Q: The target is an N-acetyltransferase from Actinomycetes: MTINVNDVPEQKRFEARDEQDQLLGFVDYRQADDTITFIHTEVQPAAEGNGVGSTLARAVLDQARADGFTVVPQCSFIRGWIDRHPDYADLVSEL

The starting minibinder is: LPVFSREQRRLIRIFRRQFGAILRQYRRSIGEIARRGLSPEEFIAAIAALGESEREAQRLKRFARQHVKLARKLGVSYEQAHEALMQ

The predicted pose of the binder on its target:
């Protein structure tokens, strides 16, 4: 399965979709000047076990780094992901 | 450059990890601006002006605000902070 992750600013979320453009999951966010808050993550039940959650987590965190945001992982899924992937821990640290 | 404490070296590593792409892409321009002796607000504006789109300018503004904070925590000029980041 190919999973495509795209930012949808109009909906303030990142969406994961398959090649048939079916929604597999999303991460809701809120932005401020220097921070992006990941509020809620959802993976469709039918898409569970296909790596949708992991793909979303990597994509939203990589994009936050690329955009220079500090991350506020309000969502437990993203918070747990960062705990298990220390390479992303710098995004939560403030200077 | 002064001898940095363990905590200061940690902050340099965190900054490098988060902003490495900007540091590589704009290396010469950041260095040139950092030598100008600008106020914090002037430094941020000059760095943001390197962006060719509104999105890139906002990205650079976020970088510049964090650079100002880093320089303050290291107790150095923007030029010296840039030098430390390039090592």
């Amino acid at each position: 399965m190919t999973i495509n992750v795209n930012d949808v600013p109009e909906q303030k979320r990142f969406e994961a979709r398959d090649e048939q453009d079916q929604l597999l999951g999303f991460v809701d966010y809120r932005q401020a000047d220097d921070t992006i808050t990941f509020i809620h993550t959802e993976v469709q039940p039918a898409a569970e076990g296909n790596g949708v959650g992991s793909t979303l987590a990597r994509a939203v965190l990589d994009q936050a780094r690329a955009d220079g945001f500090t991350v506020v992982p309000q969502c437990s899924f993203i918070r747990g992901w960062i705990d298990r992937h220390p390479d992303y821990a710098d995004l939560v640290s403030e200077l | 450059l002064p001898v940095f404490s363990r905590e200061q070296r940690r902050l340099i590593r965190i900054f490098r990890r988060q902003f490495g792409a900007i540091l590589r892409q704009y290396r010469r321009s950041i260095g040139e601006i950092a030598r100008r002796g600008l106020s914090p607000e002037e430094f941020i504006a000059a760095i943001a002006a390197l962006g060719e789109s509104e999105r890139e300018a906002q990205r650079l503004k976020r970088f510049a605000r964090q650079h100002v904070k880093l320089a303050r925590k290291l107790g150095v000029s923007y030029e010296q902070a840039h030098e430390a980041l390039m090592q």

All structures and binding effects discussed here are computed predictions, not measurements.

True or false: changing the binder's I to H at position 14, R to H at 17 and R to H at 59 favors binding.

A: False; predicted binding is far weaker. In the template, the best design so far, I14 and R17 in helix 1 touch the target's S93 and D90, respectively. R59 in helix 3 meets target D67 and hydrogen-bonds to the A66 backbone. The mutant cannot be placed reliably, and no single histidine can be blamed.

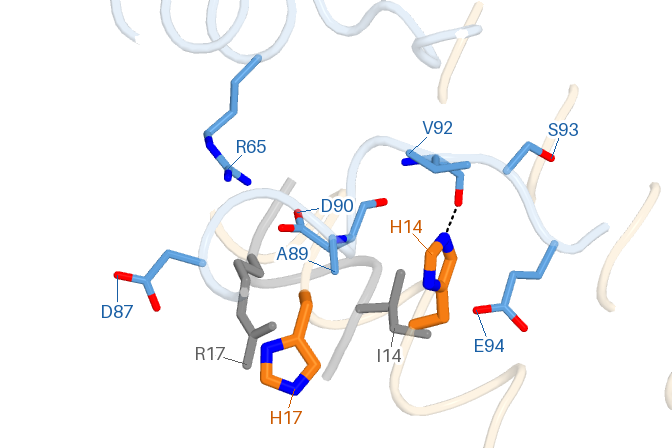
I to H at 14 and R to H at 17 near target D90 and S93, with old side chains gray, new ones orange and target residues blue. Only one of the repeated predictions is pictured each time, with dashes for its possible hydrogen bonds; the text goes by what most predictions agree on, which may be fewer bonds.

Q: How does R to Y at position 62 affect the bound state?

A: The modelled complex is greatly destabilised, with no dependable pose. From helix 3, R62 lies against target D33, D34 and F69 and hydrogen-bonds to the D67 backbone. A long, positive side chain probably suits this acidic patch better than a neutral ring.

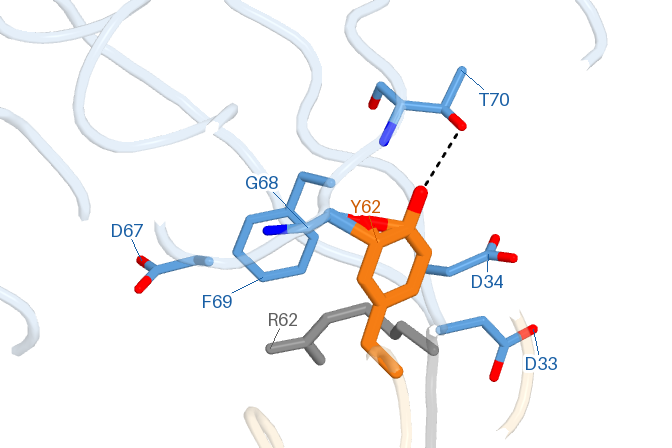
R to Y at 62, with target D33, D34, D67 and F69.

Q: True or false: Q to I at position 66 weakens binding.

A: True, and by a large predicted margin. Q66 in helix 3 rests against L95, at the end of the target chain. Isoleucine might seem a natural partner for leucine, but the mutant's placement is uncertain, and the old contact does not explain the loss.

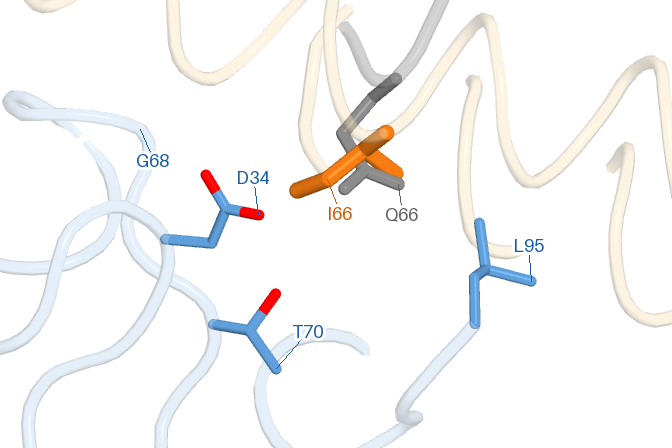
Q to I at 66, near target T70 and L95.

Q: With R to T at position 55, would the binder hold on more firmly?

A: No, less firmly, the prediction says. R55 in helix 3 forms a salt bridge with target D67. Threonine is short and uncharged, so it presumably forfeits that attraction, though no reliable structure shows this.

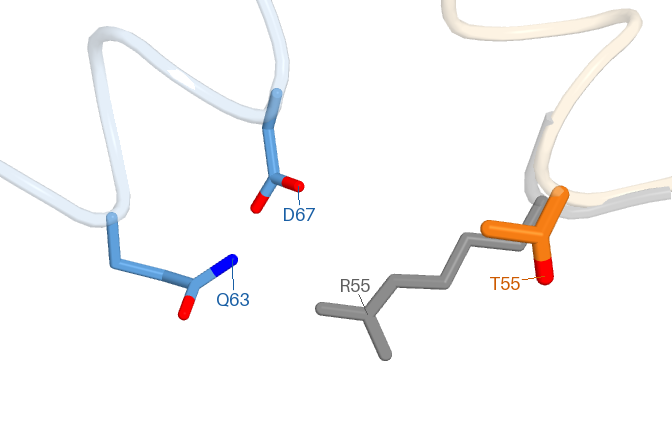
R to T at 55, with target Q63 and D67.

Q: True or false: I to L at position 14, Q to Y at 18 and Q to K at 66 together favor binding.

A: False; they are predicted to disfavor it strongly. In the template, I14 touches target S93, Q66 touches target L95, and Q18 in helix 1 hydrogen-bonds to the target's F69 backbone. The new contacts are unresolved, and the effects cannot be separated.

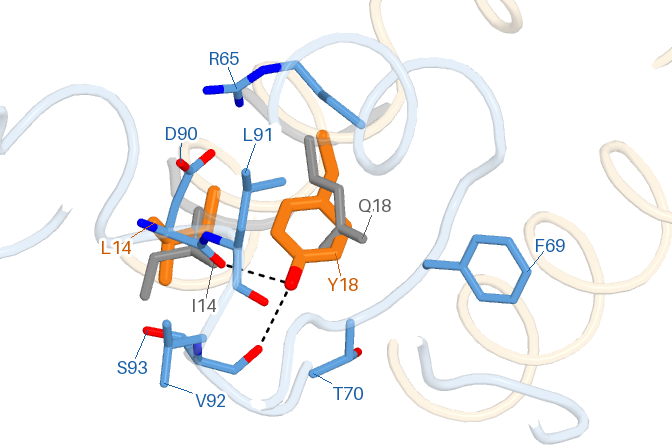
Q to Y at 18 and I to L at 14, near target F69 and S93.

Q: What do R to Y at position 62, K to V at 69 and L to V at 70 do to the bound state?

A: They sharply destabilise it in the model, leaving no clear pose. In helix 3, L70 leans on target L95, which K69 only grazes. Tyrosine at 62 is already damaging alone, so this says little about the valines.

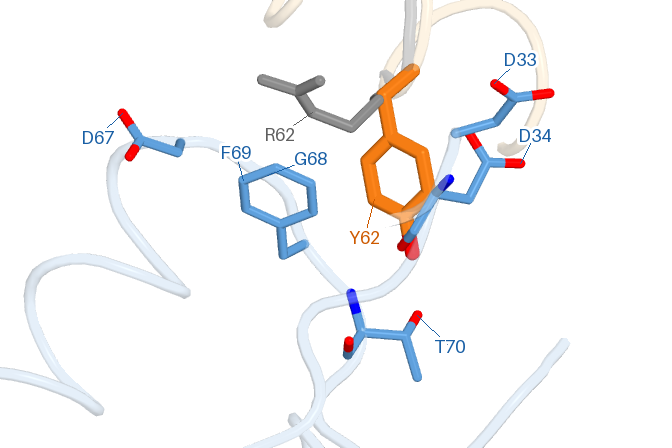
R to Y at 62, overlaid on the template's pose beside target D33, D34 and F69.

Q: True or false: R to S at position 65 makes a weaker binder.

A: True, much weaker by prediction. The binder's R65, in helix 3, makes a salt bridge with target D34. Serine has neither the reach nor the charge, which may be why no convincing complex emerges.

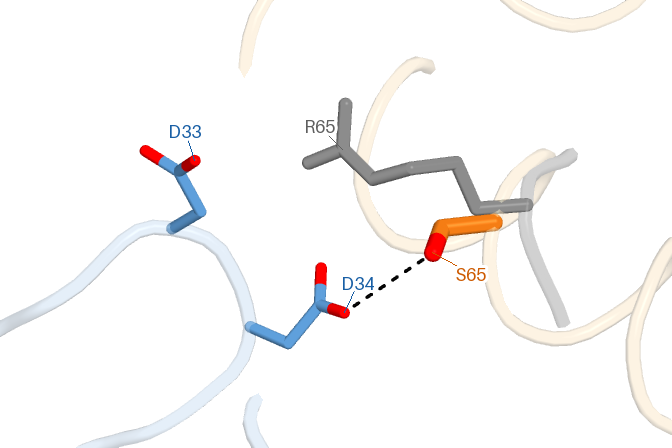
R to S at binder position 65, with target D33 and D34.

Q: Would R to E at position 17, R to D at 55 and R to A at 62 give a firmer hold?

A: No, the computed hold is far looser and the pose uncertain. R17 and R55 face target D90 and D67, so acids there probably bring repulsion, while alanine removes R62's reach toward target D33 and D34. Any of these could contribute.

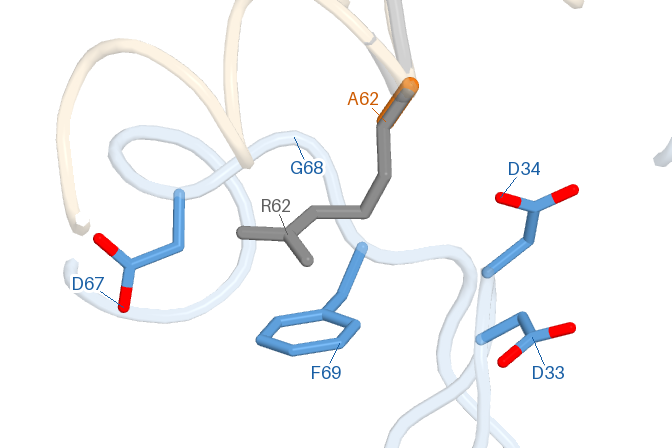
R to A at 62, overlaid on the template's pose near target D33, D34 and D67.

Q: True or false: S to E at position 29 favors binding.

A: False; predicted binding is essentially unaffected. At this helix 1 position neither residue keeps in contact with the target, and the change is not retained.

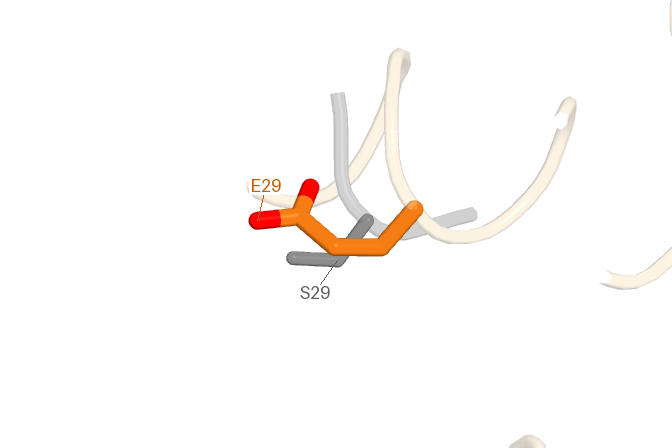
S to E at 29, with no target residue near enough to draw.

Q: How would you characterise the impact of R to Q at position 17?

A: The modelled bound state is about as stable, so the template stays. Glutamine still touches target D90 and adds hydrogen bonds to it and to the D87 backbone. These may make up for the lost charge.

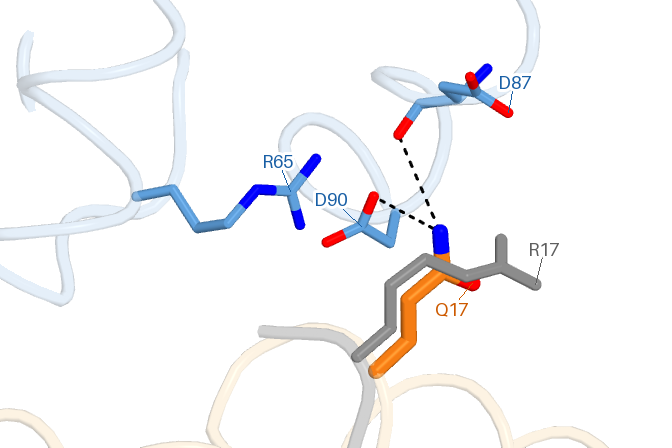
R to Q at 17, with target R65, D87 and D90.

Q: True or false: R to W at position 62 weakens binding.

A: True; computed binding falls steeply, and the mutant has no trustworthy placement. As with tyrosine, aromatic bulk seems a poor substitute for arginine's charge and flexibility beside target D33, D34 and D67.

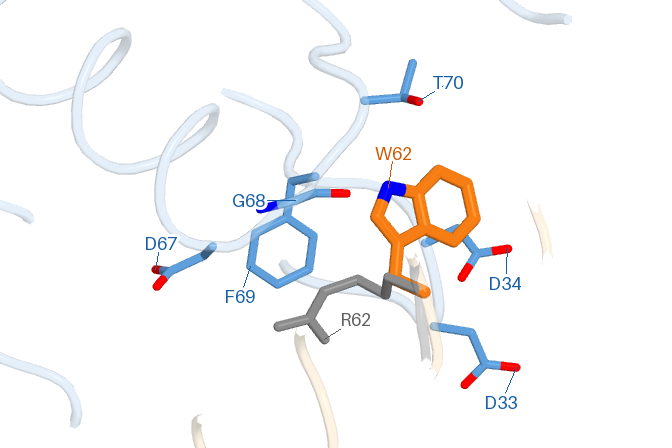
R to W at 62, overlaid on the template's pose near target D33, D34 and F69.

Q: With Q to M at position 18, R to P at 62 and R to H at 65, is the grip firmer?

A: No, it is expected to be far weaker. The new arrangement is unclear, but the changes remove side chains that bond to the target's F69 and D67 backbones and to D34. Proline may also distort helix 3.

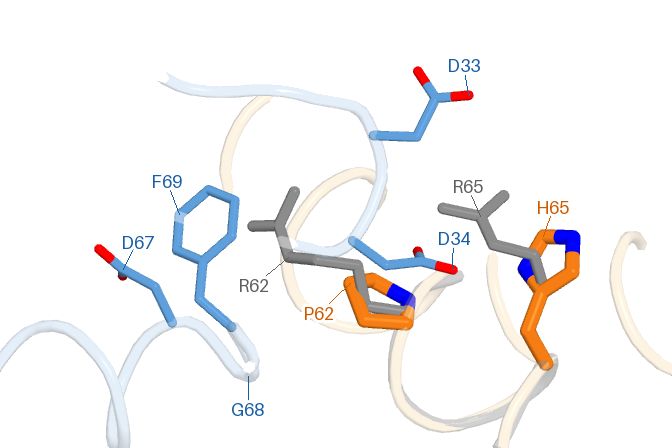
R to P at 62 and R to H at 65, overlaid on the template's pose beside target D33, D34 and D67.

Q: True or false: I to F at position 14 favors binding.

A: False; it disfavors binding in the prediction. I14 sits against S93 in a target loop, where a large ring may fit poorly. Without a reliable pose, that remains a guess.

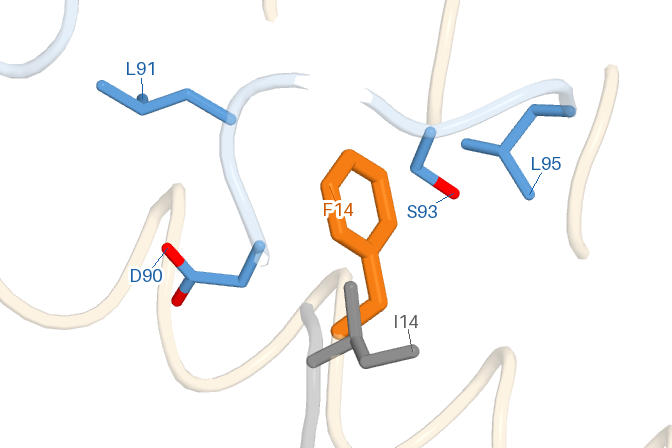
I to F at 14, near target D90, S93 and L95.

Q: What does R to H at position 17 do to the bound state on its own?

A: Predicted stability hardly moves, and the change is not kept. Histidine touches target D87 and D90 and hydrogen-bonds to D90, which binder I14 now also reaches. The first mutant's loss therefore probably involves its changes at 14 or 59.

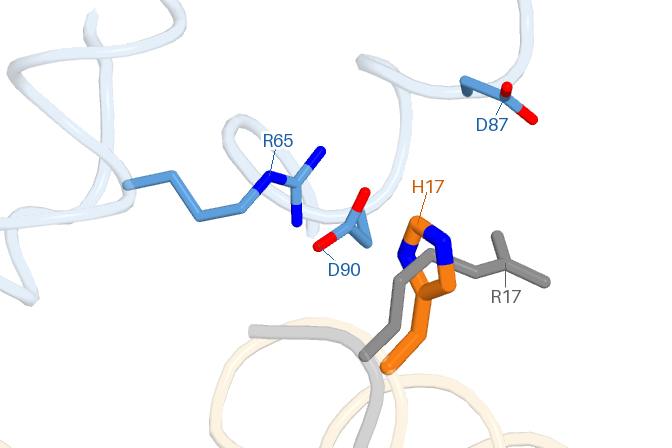
R to H at 17, with target R65, D87 and D90.

Q: True or false: R to K at position 17 makes a weaker binder.

A: False, it is predicted to be stronger, and this mutant becomes the template. Lysine keeps the contact with target D90 and engages D87 through a salt bridge and a backbone hydrogen bond. That apparently outweighs its closeness to the target's positive R65 and the loss of binder K73's hydrogen bond to the target's L95 backbone.

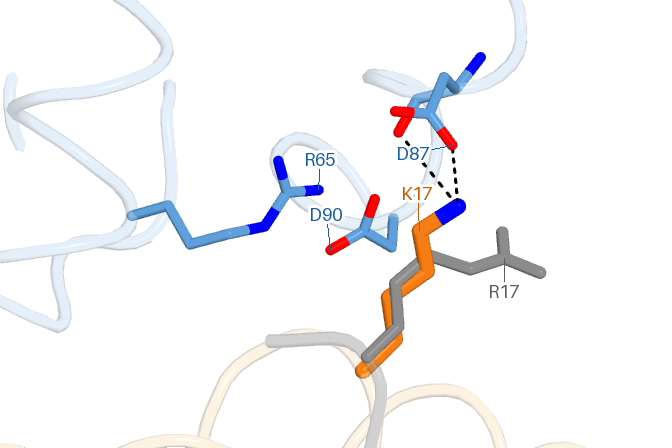
R to K at 17, with target R65, D87 and D90.

Q: Would R to Y at position 59 make the binder hold more firmly?

A: No, less firmly in the model, so the template stands. Tyrosine lies along target A66, D67 and G68 but gives up arginine's hydrogen bond to the A66 backbone. Binder I14 and F15 also lose touch with target S93 and L95. Gains elsewhere, including a salt bridge from binder R10 to target E94, seem not to compensate.

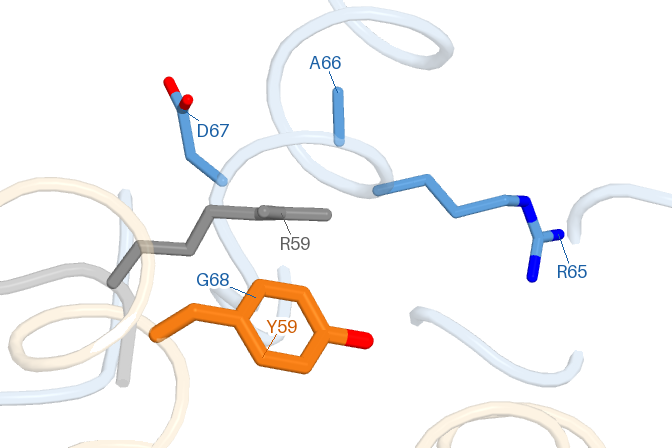
R to Y at 59, with target A66, D67 and G68.

Q: True or false: R to Y at position 59, Q to R at 66 and V to I at 68 together favor binding.

A: True, predicted binding improves, and all three join K17 in the template. Where Q66 only touches target L95, R66 also meets D34 and hydrogen-bonds to T70 and the G68 and L95 backbones. Y59 again covers target A66 to G68, while binder position 68 makes no lasting contact before or after. K17's salt bridge shifts from target D87 to D90. Since Y59 alone is unfavorable, R66 is the likeliest contributor, but its effect is not isolated.

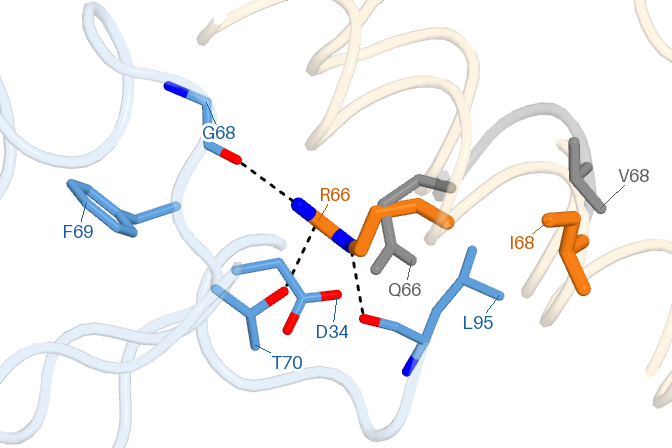
Q to R at 66 and V to I at 68, with target D34, G68, T70 and L95.

Q: How does R to N at position 66 affect the bound state?

A: The computed complex is greatly destabilised, so R66 stays. Asparagine still touches target L95 but loses arginine's hydrogen bonds, probably for lack of reach. Binder L70 parts from target L95, and K69 and K73 lose their bonds to target E94, although K69 gains a salt bridge with target D34.

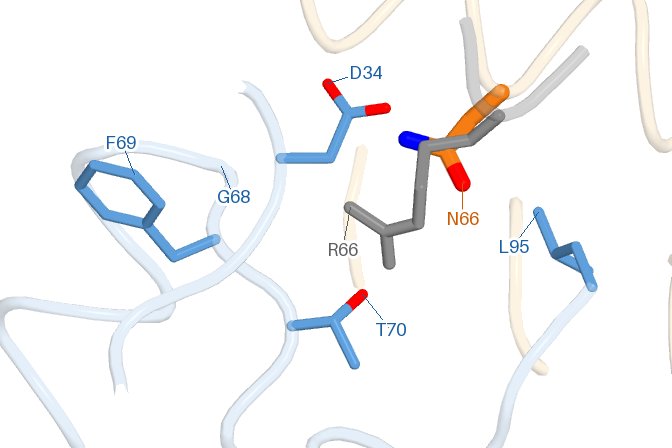
R to N at 66, with target D34, G68, T70 and L95.

Q: True or false: I to T at position 22 weakens binding.

A: False; predicted binding is far stronger, and T22 enters the template. Neither residue at this helix 1 position makes a persistent target contact. Elsewhere, I14 reaches target L95 as L11 leaves it, K17 regains its salt bridge with target D87, and Q18 hydrogen-bonds to the target's R65 backbone. Helix 1 may settle differently, but the contacts do not show why.

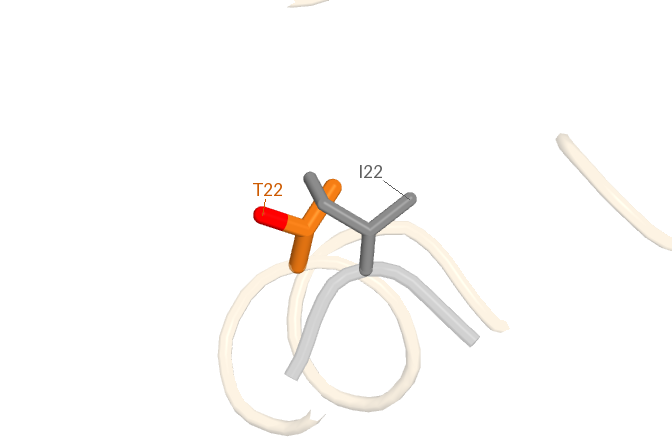
I to T at 22, with no target residue near enough to draw.

Q: Which design is best overall?

A: The one carrying K17, T22, Y59, R66 and I68, which has a confidently modelled interface and is predicted to bind far better than the start: LPVFSREQRRLIRIFRKQFGATLRQYRRSIGEIARRGLSPEEFIAAIAALGESEREAQYLKRFARRHIKLARKLGVSYEQAHEALMQ

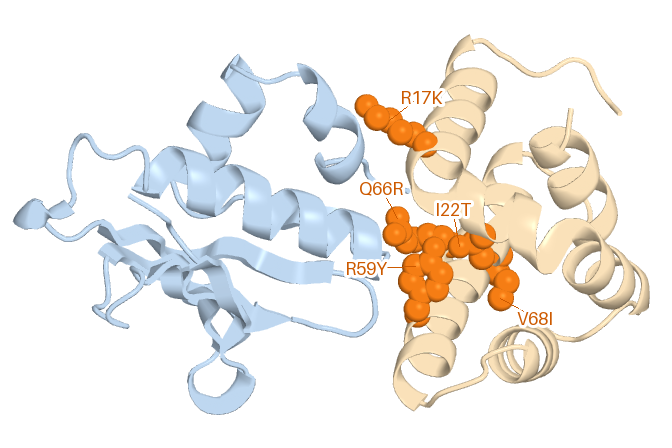
The final complex, with the target pale blue, the binder pale orange and side chains that differ from the start as orange spheres.

Q: What does this target want from a binder?

A: The predictions favor long, positive side chains on helix 3: R55 for target D67, R62 and R65 for target D33 and D34, and R66 for hydrogen bonds to target G68, T70 and L95. On helix 1 they favor lysine at 17, facing target D87 and D90, though arginine, glutamine and histidine are tolerated. Binder Q18 bonds to the target backbone, while hydrophobic I14, F15 and L70 gather around target L95. Away from direct contact, threonine is preferred to isoleucine at 22.

They argue against aromatic rings at 14 or 62, short neutral residues at 55 or 65, isoleucine or asparagine at 66, and probably acids facing the target's aspartates. Tyrosine at 59 is favored only as part of the combination with R66 and I68.